Q: How does this nanobody sit on its target, a lytic transglycosylase domain-containing protein from Sphingomonadaceae?

Target: MARTSPALAQEFELARCIRRVAGGRTWLEKTLWGLRDQEGGWNGAQILNSDGSFDLGPLQINSRWISRIAVMTDRPAASVRWWLVHDTCFNVDAARWIFLSGLGPRVDYWRAVGAYHSPTVWRQRMYASGVADRLQRRFGPAIFSSRGRIR

Starting nanobody: ELQLVESGGGLVQAGGSLTVSCAASGRTSSISYMAWSRQAPGKERELVAGIAFFGFTYYADTVKGRFTISRDNAKNTLYLQMNSLKPEDTAMYYCAARVQDFGSILGEYYYWGQGTQVTVSG

Folding the sequences together gives this model.
């Protein structure tokens, strides 16, 4: 028997988690896929950054968020870290929280996308451009209106 | 549960300045966005200014350059500094906060204060 692909199993679980976390908001569901495709993480990922922090799991949640999430959930930091690495839906929900934390009424969507990745403006622009490309690859060119908004 | 209490409203002459405040209590760690909205008599409530968790701000065109939104995280207090006030700024000013629960099916909630009246006389 050929080996079972962990990537295929993770893709199915990601789809389930993204749909659940988006809660019927199609634009948010698509956004989370764009972020995931750009980040390229996986269940179990722990990628060391140059500043000593880690990017965790499928959507590469930065470890700086662990203490805030621990307070919000009333859970130990060690448990939060473990879930960010190993619990796909917990990881996707953290991504939703972080993205929406940069987004408000009338706030530039692409600025919120860029802020998911970095506080640095030039990194934000590069990242947002990458996410836009990922969204077009996954959903086709019709995903954007003539003004670049997600349909 | 989150509670929002506005203060600092009052009567001010056109061209004057006023600061309104909003004290947040309760589940303040889950606040992801705070804003000021206003409602004049007979009009719909309108968003005046907002501040996201990362510090990104929004201002309505009618107040841009005159109003400044800020947040003191240590005091869990939102401020709106209003300068160069016009009679058209007369309204009940409401503090709003978006709370987003982690792990909750419901996702996001908005909480509103009871408002503080700002009256600008010409």
């Amino acid at each position: 028997m050929a080996r079972t692909s962990p990537a295929l199993a993770q893709e199915f679980e990601l789809a389930r988690c993204i749909r659940r976390v988006a809660g019927g908001r199609t634009w948010l569901e698509k956004t989370l896929w764009g972020l995931r495709d750009q980040e390229g993480g996986w269940n179990g990922a722990q990628i060391l950054n140059s500043d000593g922090s880690f990017d965790l799991g499928p959507l590469q949640i930065n470890s700086r968020w662990i203490s805030r999430i621990a307070v919000m959930t009333d859970r130990p930091a060690a448990s939060v870290r473990w879930w960010l690495v190993h619990d796909t839906c917990f990881n996707v929900d953290a991504a939703r929280w972080i993205f929406l934390s940069g987004l408000g009424p009338r706030v530039d969507y692409w600025r919120a996308v860029g802020a998911y990745h970095s506080p640095t403006v030039w990194r934000q622009r590069m990242y947002a451009s990458g996410v836009a490309d990922r969204l077009q690859r996954r959903f086709g060119p019709a995903i954007f209106s003539s003004r670049g908004r997600i349909r | 549960e989150l509670q929002l209490v506005e203060s600092g409203g009052g009567l001010v002459q056109a061209g004057g300045s006023l600061t309104v405040s909003c004290a947040a209590s309760g589940r303040t760690s889950s606040i992801s966005y705070m804003a000021w909205s206003r409602q004049a008599p007979g009009k719909e409530r309108e968003l005046v200014a907002g501040i996201a968790f990362f510090g990104f701000t929004y201002y309505a065109d009618t107040v841009k350059g005159r109003f400044t939104i800020s947040r003191d995280n240590a005091k869990n207090t939102l401020y709106l500094q209003m300068n160069s006030l016009k009679p058209e700024d007369t309204a009940m000013y409401y503090c709003a906060a978006r709370v987003q629960d982690f792990g909750s099916i419901l996702g996001e909630y908005y909480y509103w204060g009871q408002g503080t009246q700002v009256t600008v006389s010409g």

A: Its CDR3 loop lies along the target helix bearing D93, W97 and L100. CDR1 and CDR2 gather around that helix's end and the following loop, and also reach target W65 and R68. Numbering is sequential along each chain, with no antibody scheme. All structures and binding effects described here are computed, not measured.

Q: The starting design is our first template, meaning the best design so far. What does the pair of swaps Y33W/Q100I do?

A: Predicted affinity increases, and both swaps enter the template. In CDR1, tryptophan covers target G104 and P105 as tyrosine does, with a broader ring. In CDR3, isoleucine gives up glutamine's side-chain hydrogen bonds to target S101 and the W97 backbone, but keeps its own backbone bond to W97 and its contact with W97 and L100. More nonpolar surface plausibly suits both patches, though neither swap can be credited alone.

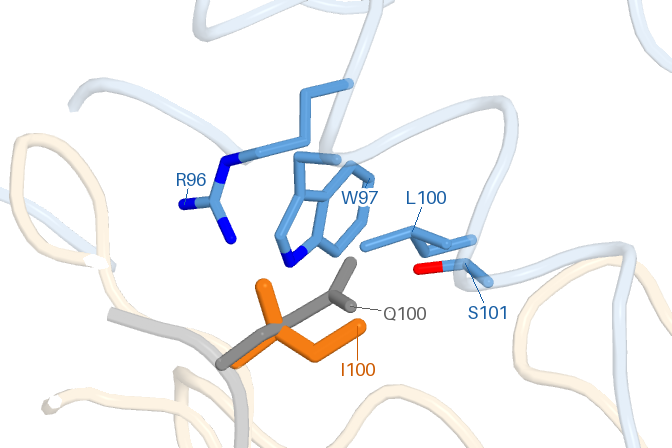
Q100I beside target W97, L100 and S101, with the old side chain gray, the new one orange and target residues blue. In every panel, a dashed line is a polar contact in that particular model; some don't hold up in repeat predictions, and the text doesn't count them.

Q: What about R98W in CDR3?

A: It is predicted to bind far worse, so the template stands. Binder R98 sits near target R25, and removing a like charge might look attractive, yet the variant has no reliable placement on the target. Perhaps arginine supports the loop's shape, or the rigid ring does not fit.

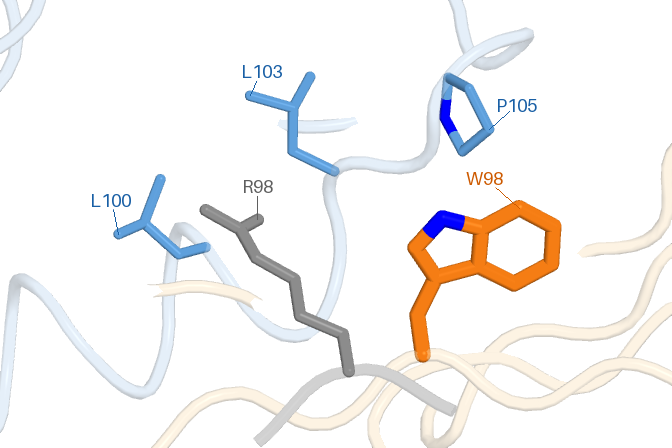
R98W with target L100, L103 and P105.

Q: And I100H/D101W, further along that loop?

A: The pair is expected to hurt greatly and is dropped. In the template, I100 rests against target W97 and L100, while the backbone of binder D101 bonds to target R96. The variant's position is uncertain. A polar ring on that nonpolar patch, or the added bulk next door, could displace the loop.

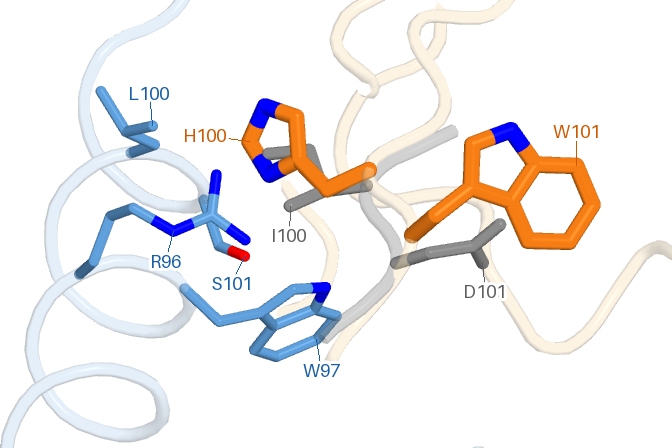
I100H/D101W with target R96, W97 and L100.

Q: How does S32D/F53D fare?

A: Predicted affinity decreases sharply, and neither swap is kept. CDR1's S32 touches target S101, and CDR2's F53 lies against target W65, R68 and W97. With aspartates there, no dependable complex emerges. Burying negative charge is a likely cost, but this round cannot apportion it.

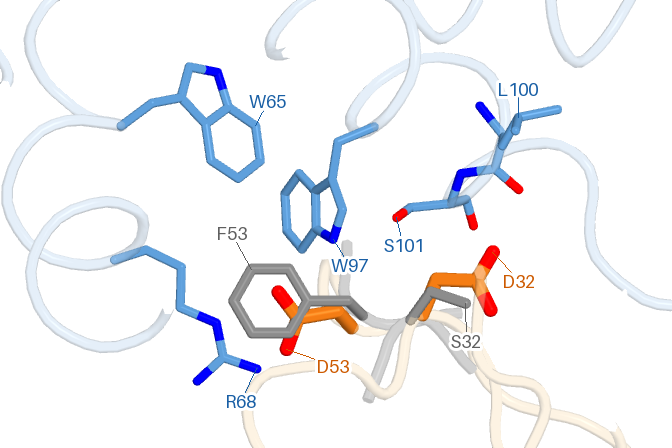
S32D/F53D laid onto the template's pose, with target W65, R68, W97 and S101.

Q: What does F53D do by itself?

A: It is predicted to bind much worse, so F53 stays. The ring's contacts with target W65, R68 and W97 give way to no clear arrangement. Aspartate could in principle pair with the arginine, but that apparently cannot replace an aromatic face against the tryptophans.

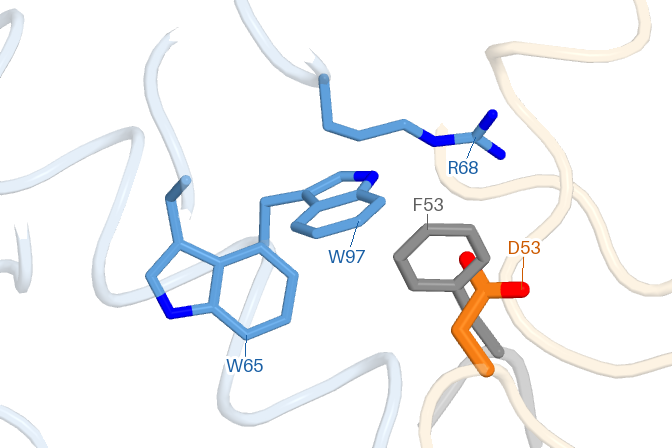
F53D laid onto the template's pose, with target W65, R68 and W97.

Q: Back in CDR3, what happens with I100Y?

A: This swap is expected to hurt badly, and the template keeps isoleucine. Its fit against target W97 and L100 has no trustworthy counterpart with tyrosine. Since glutamine and isoleucine both fit, while the histidine and tyrosine variants fare poorly, the site may lack room for a ring.

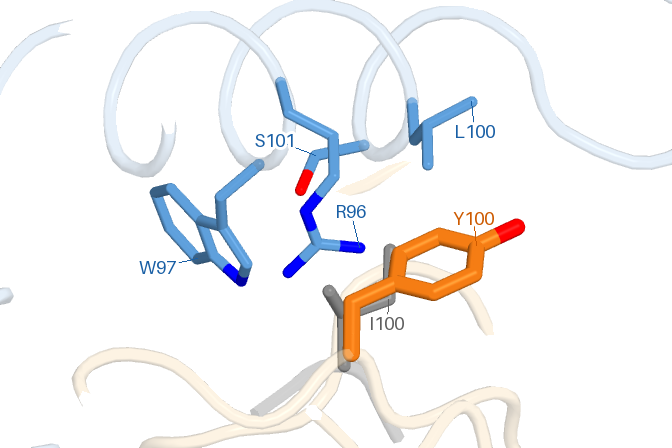
I100Y with target W97, L100 and S101.

Q: What comes of W33N/F54S?

A: A large decrease in predicted affinity, leaving the template unchanged. Binder W33 covers target G104 and P105, and CDR2's F54 nestles against target W65, I98, S101 and G102. The variant cannot be placed with confidence. Small polar side chains probably leave these surfaces uncovered, although either swap could dominate.

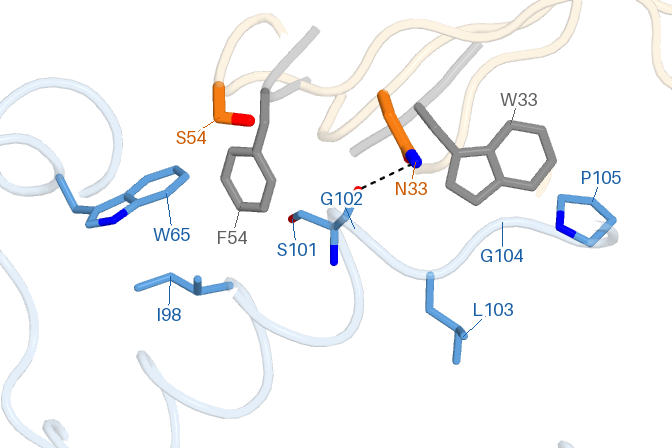
W33N/F54S with target W65, I98, G102, G104 and P105.

Q: And F102R/S104D in CDR3?

A: That variant is predicted to bind far worse and is set aside. Binder F102 fills a largely nonpolar pocket lined by target I69, M72, T73, F90, D93, A94 and W97, whereas binder S104 only grazes target R96. No settled pose results. Putting a charge in the pocket seems the likelier cause, but the swaps are not separated.

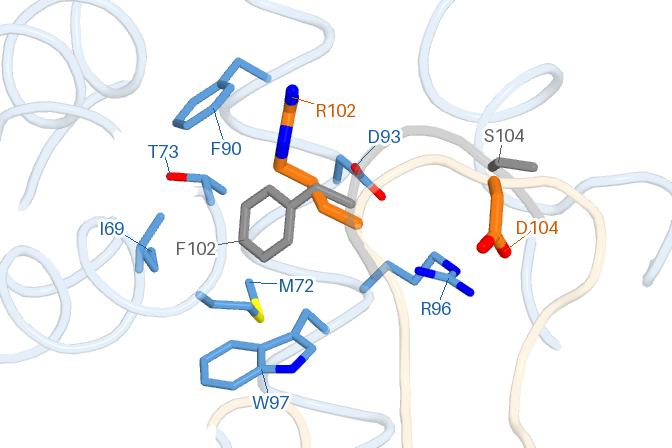
F102R/S104D with target I69, M72, F90, R96 and W97.

Q: How about S29F/W33Y, both in CDR1?

A: Predicted affinity decreases, so the template holds. Binder S29 touches target M72 and bonds through its backbone to target R68, but phenylalanine finds no lasting partner. Tyrosine at 33 keeps target G104 and loses P105.

Contacts also shift elsewhere. Binder I31 gains target M72 and W97, and the backbone of binder I105 bonds to target R25. Meanwhile binder S32 leaves target S101, and binder E108 loses its salt bridge to target R96. The gains apparently fail to cover the losses.

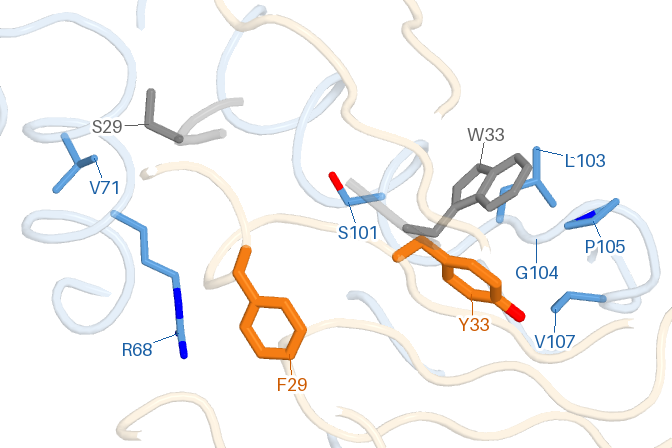
S29F/W33Y with target R68, V71, G104 and P105.

Q: What is the effect of S32D alone?

A: It is expected to hurt severely, and serine stays. The small, neutral side chain sits against target S101, whereas aspartate leaves the complex poorly defined, perhaps because its charge is shielded from water without a partner. Each half of S32D/F53D is therefore enough for a large predicted loss.

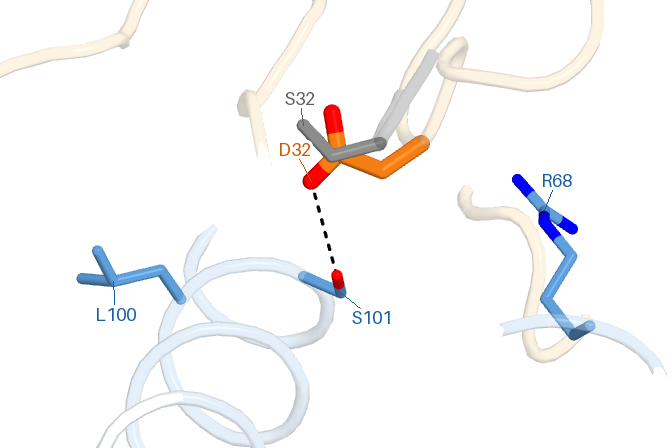
S32D with target R68, L100 and S101.

Q: What about F53G in CDR2?

A: Predicted affinity decreases steeply, and the swap is discarded. Glycine offers no side chain to target W65, R68 and W97, and the binder finds no convincing position. It adds no charge either, so losing the ring may be the problem it shares with F53D.

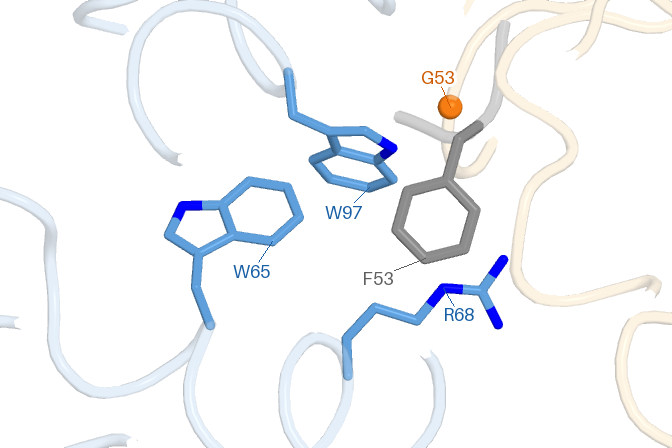
F53G laid onto the template's pose, with target W65, R68 and W97.

Q: How does the round with S29F/F53E go?

A: The variant is predicted to bind much worse, and the template is retained. Binder S29's contacts with target R68 and M72, and binder F53's with target W65, R68 and W97, have no reliable replacements. Glutamate reaches further than aspartate but still lacks an aromatic face. That fits the other swaps at 53, though S29F may contribute.

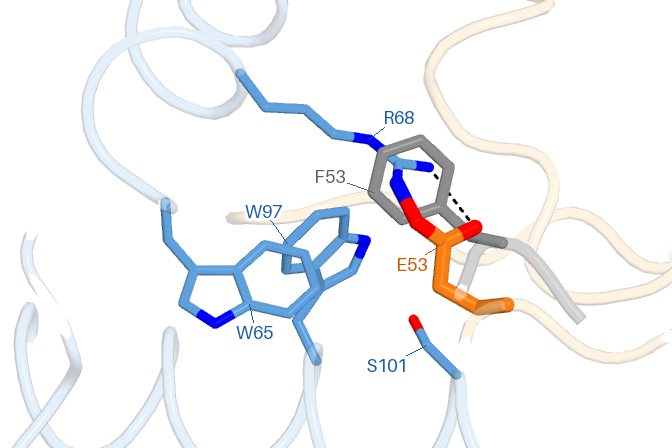
F53E with target W65, R68 and W97.

Q: And F54Y/S104T?

A: Together they are expected to hurt greatly, so neither is adopted. Binder F54 sits against target W65, I98, S101 and G102, binder S104 brushes target R96, and the variant's placement is unresolved. Tyrosine's hydroxyl might crowd a snug site, or threonine's branch might disturb CDR3. The contacts do not establish why such modest changes cost so much.

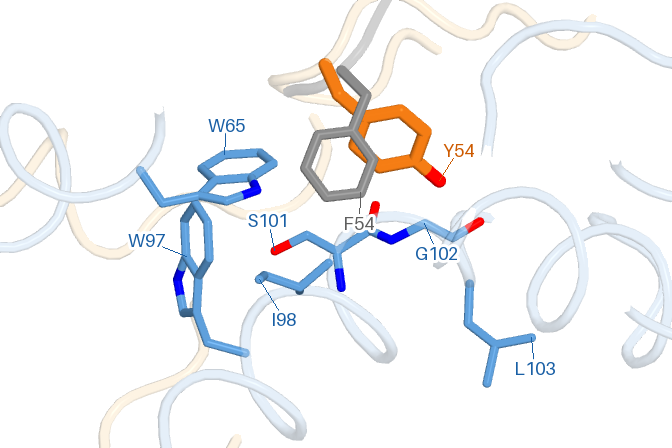
F54Y laid onto the template's pose, with target W65, I98, S101 and G102.

Q: What does A52N do in CDR2?

A: Predicted affinity increases greatly, and N52 joins the template. Alanine scarcely reaches target S101. Asparagine lies against target G102 and hydrogen-bonds to the backbone of S101, G102 and G104. A helix end exposes backbone groups with no helical partner, and the amide seems well sized to satisfy them. Binder F56 also gains target V107, while framework L47 loses target P105.

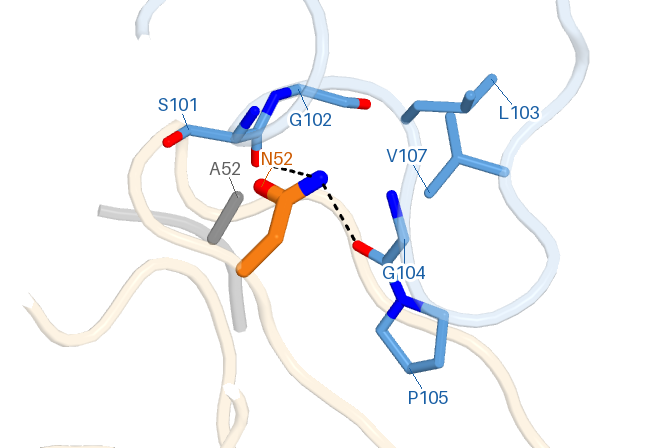
A52N with target S101, G102 and G104.

Q: How does W33Q/F102R compare with that template?

A: It is predicted to bind far worse and is not carried forward. The swaps remove the ring over target G104 and P105 and the ring in the pocket around target I69, F90 and W97, leaving no credible pose. Lost nonpolar contact is a reasonable explanation, although here too F102R comes with a second swap.

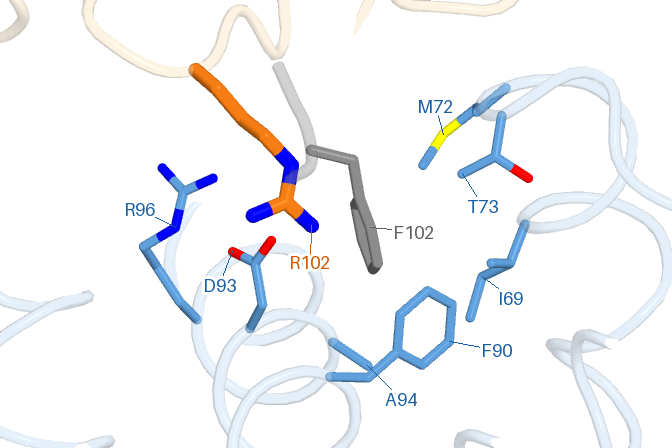
F102R laid onto the template's pose, with target I69, M72, F90 and D93.

Q: What happens with N52Y?

A: Predicted affinity decreases greatly, so asparagine stays. Tyrosine touches target L103, G104 and V107 but lacks the hydrogen bonds to the target backbone. Binder W33 loses target G104, and binder F56 loses target V107. Binder R98 moves away from target R25 and bonds to the backbone of target L100 and L103, evidently without compensating. Alanine and tyrosine both trail asparagine, which suggests that well-placed hydrogen bonds matter more here than bulk.

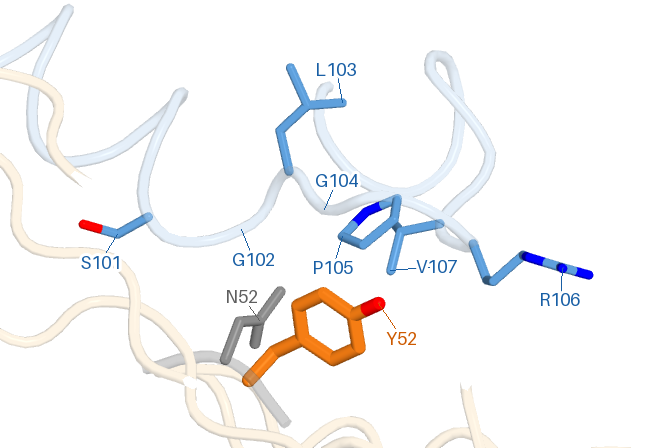
N52Y with target S101, G102, L103, G104 and V107.

Q: Which design comes out best overall?

A: The one carrying Y33W/A52N/Q100I. It is predicted to bind far better than the start, with a confidently modelled interface.

Its sequence: ELQLVESGGGLVQAGGSLTVSCAASGRTSSISWMAWSRQAPGKERELVAGINFFGFTYYADTVKGRFTISRDNAKNTLYLQMNSLKPEDTAMYYCAARVIDFGSILGEYYYWGQGTQVTVSG

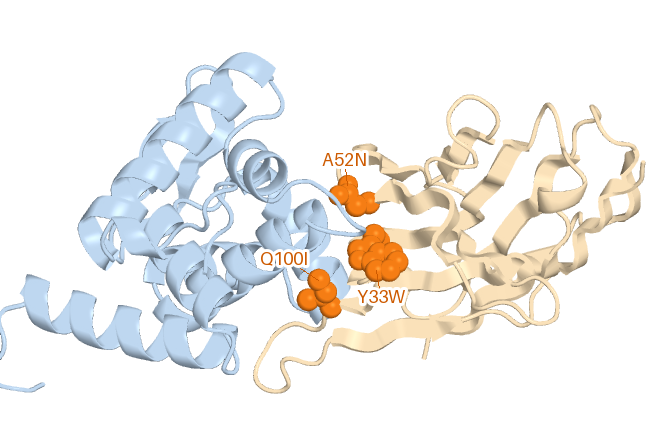
The whole final complex, with the target pale blue, the binder pale orange and side chains that differ from the start as orange spheres.

Q: So what does this target want from a binder?

A: The predictions favor nonpolar cover along the helices and precise hydrogen bonding where the W97 helix ends. Single swaps give the clearest evidence. They favor binder N52 against the exposed target backbone, an aromatic F53 against target W65 and W97, a small neutral S32, and isoleucine over tyrosine at 100. Binder R98 is preferred to tryptophan, for unclear reasons.

Paired swaps give less direct support to binder W33 over target G104 and P105, binder F54 beside target I98, and binder F102 in the pocket between helices. Backbone hydrogen bonds from CDR3 to target D93, R96 and W97, and salt bridges from binder E108 to target R25 and R96, accompany that packing.

The predictions disfavor acidic side chains at binder positions 32 and 53, trading interface aromatics for small or charged residues, and adding bulky rings at 52, 98 or 100.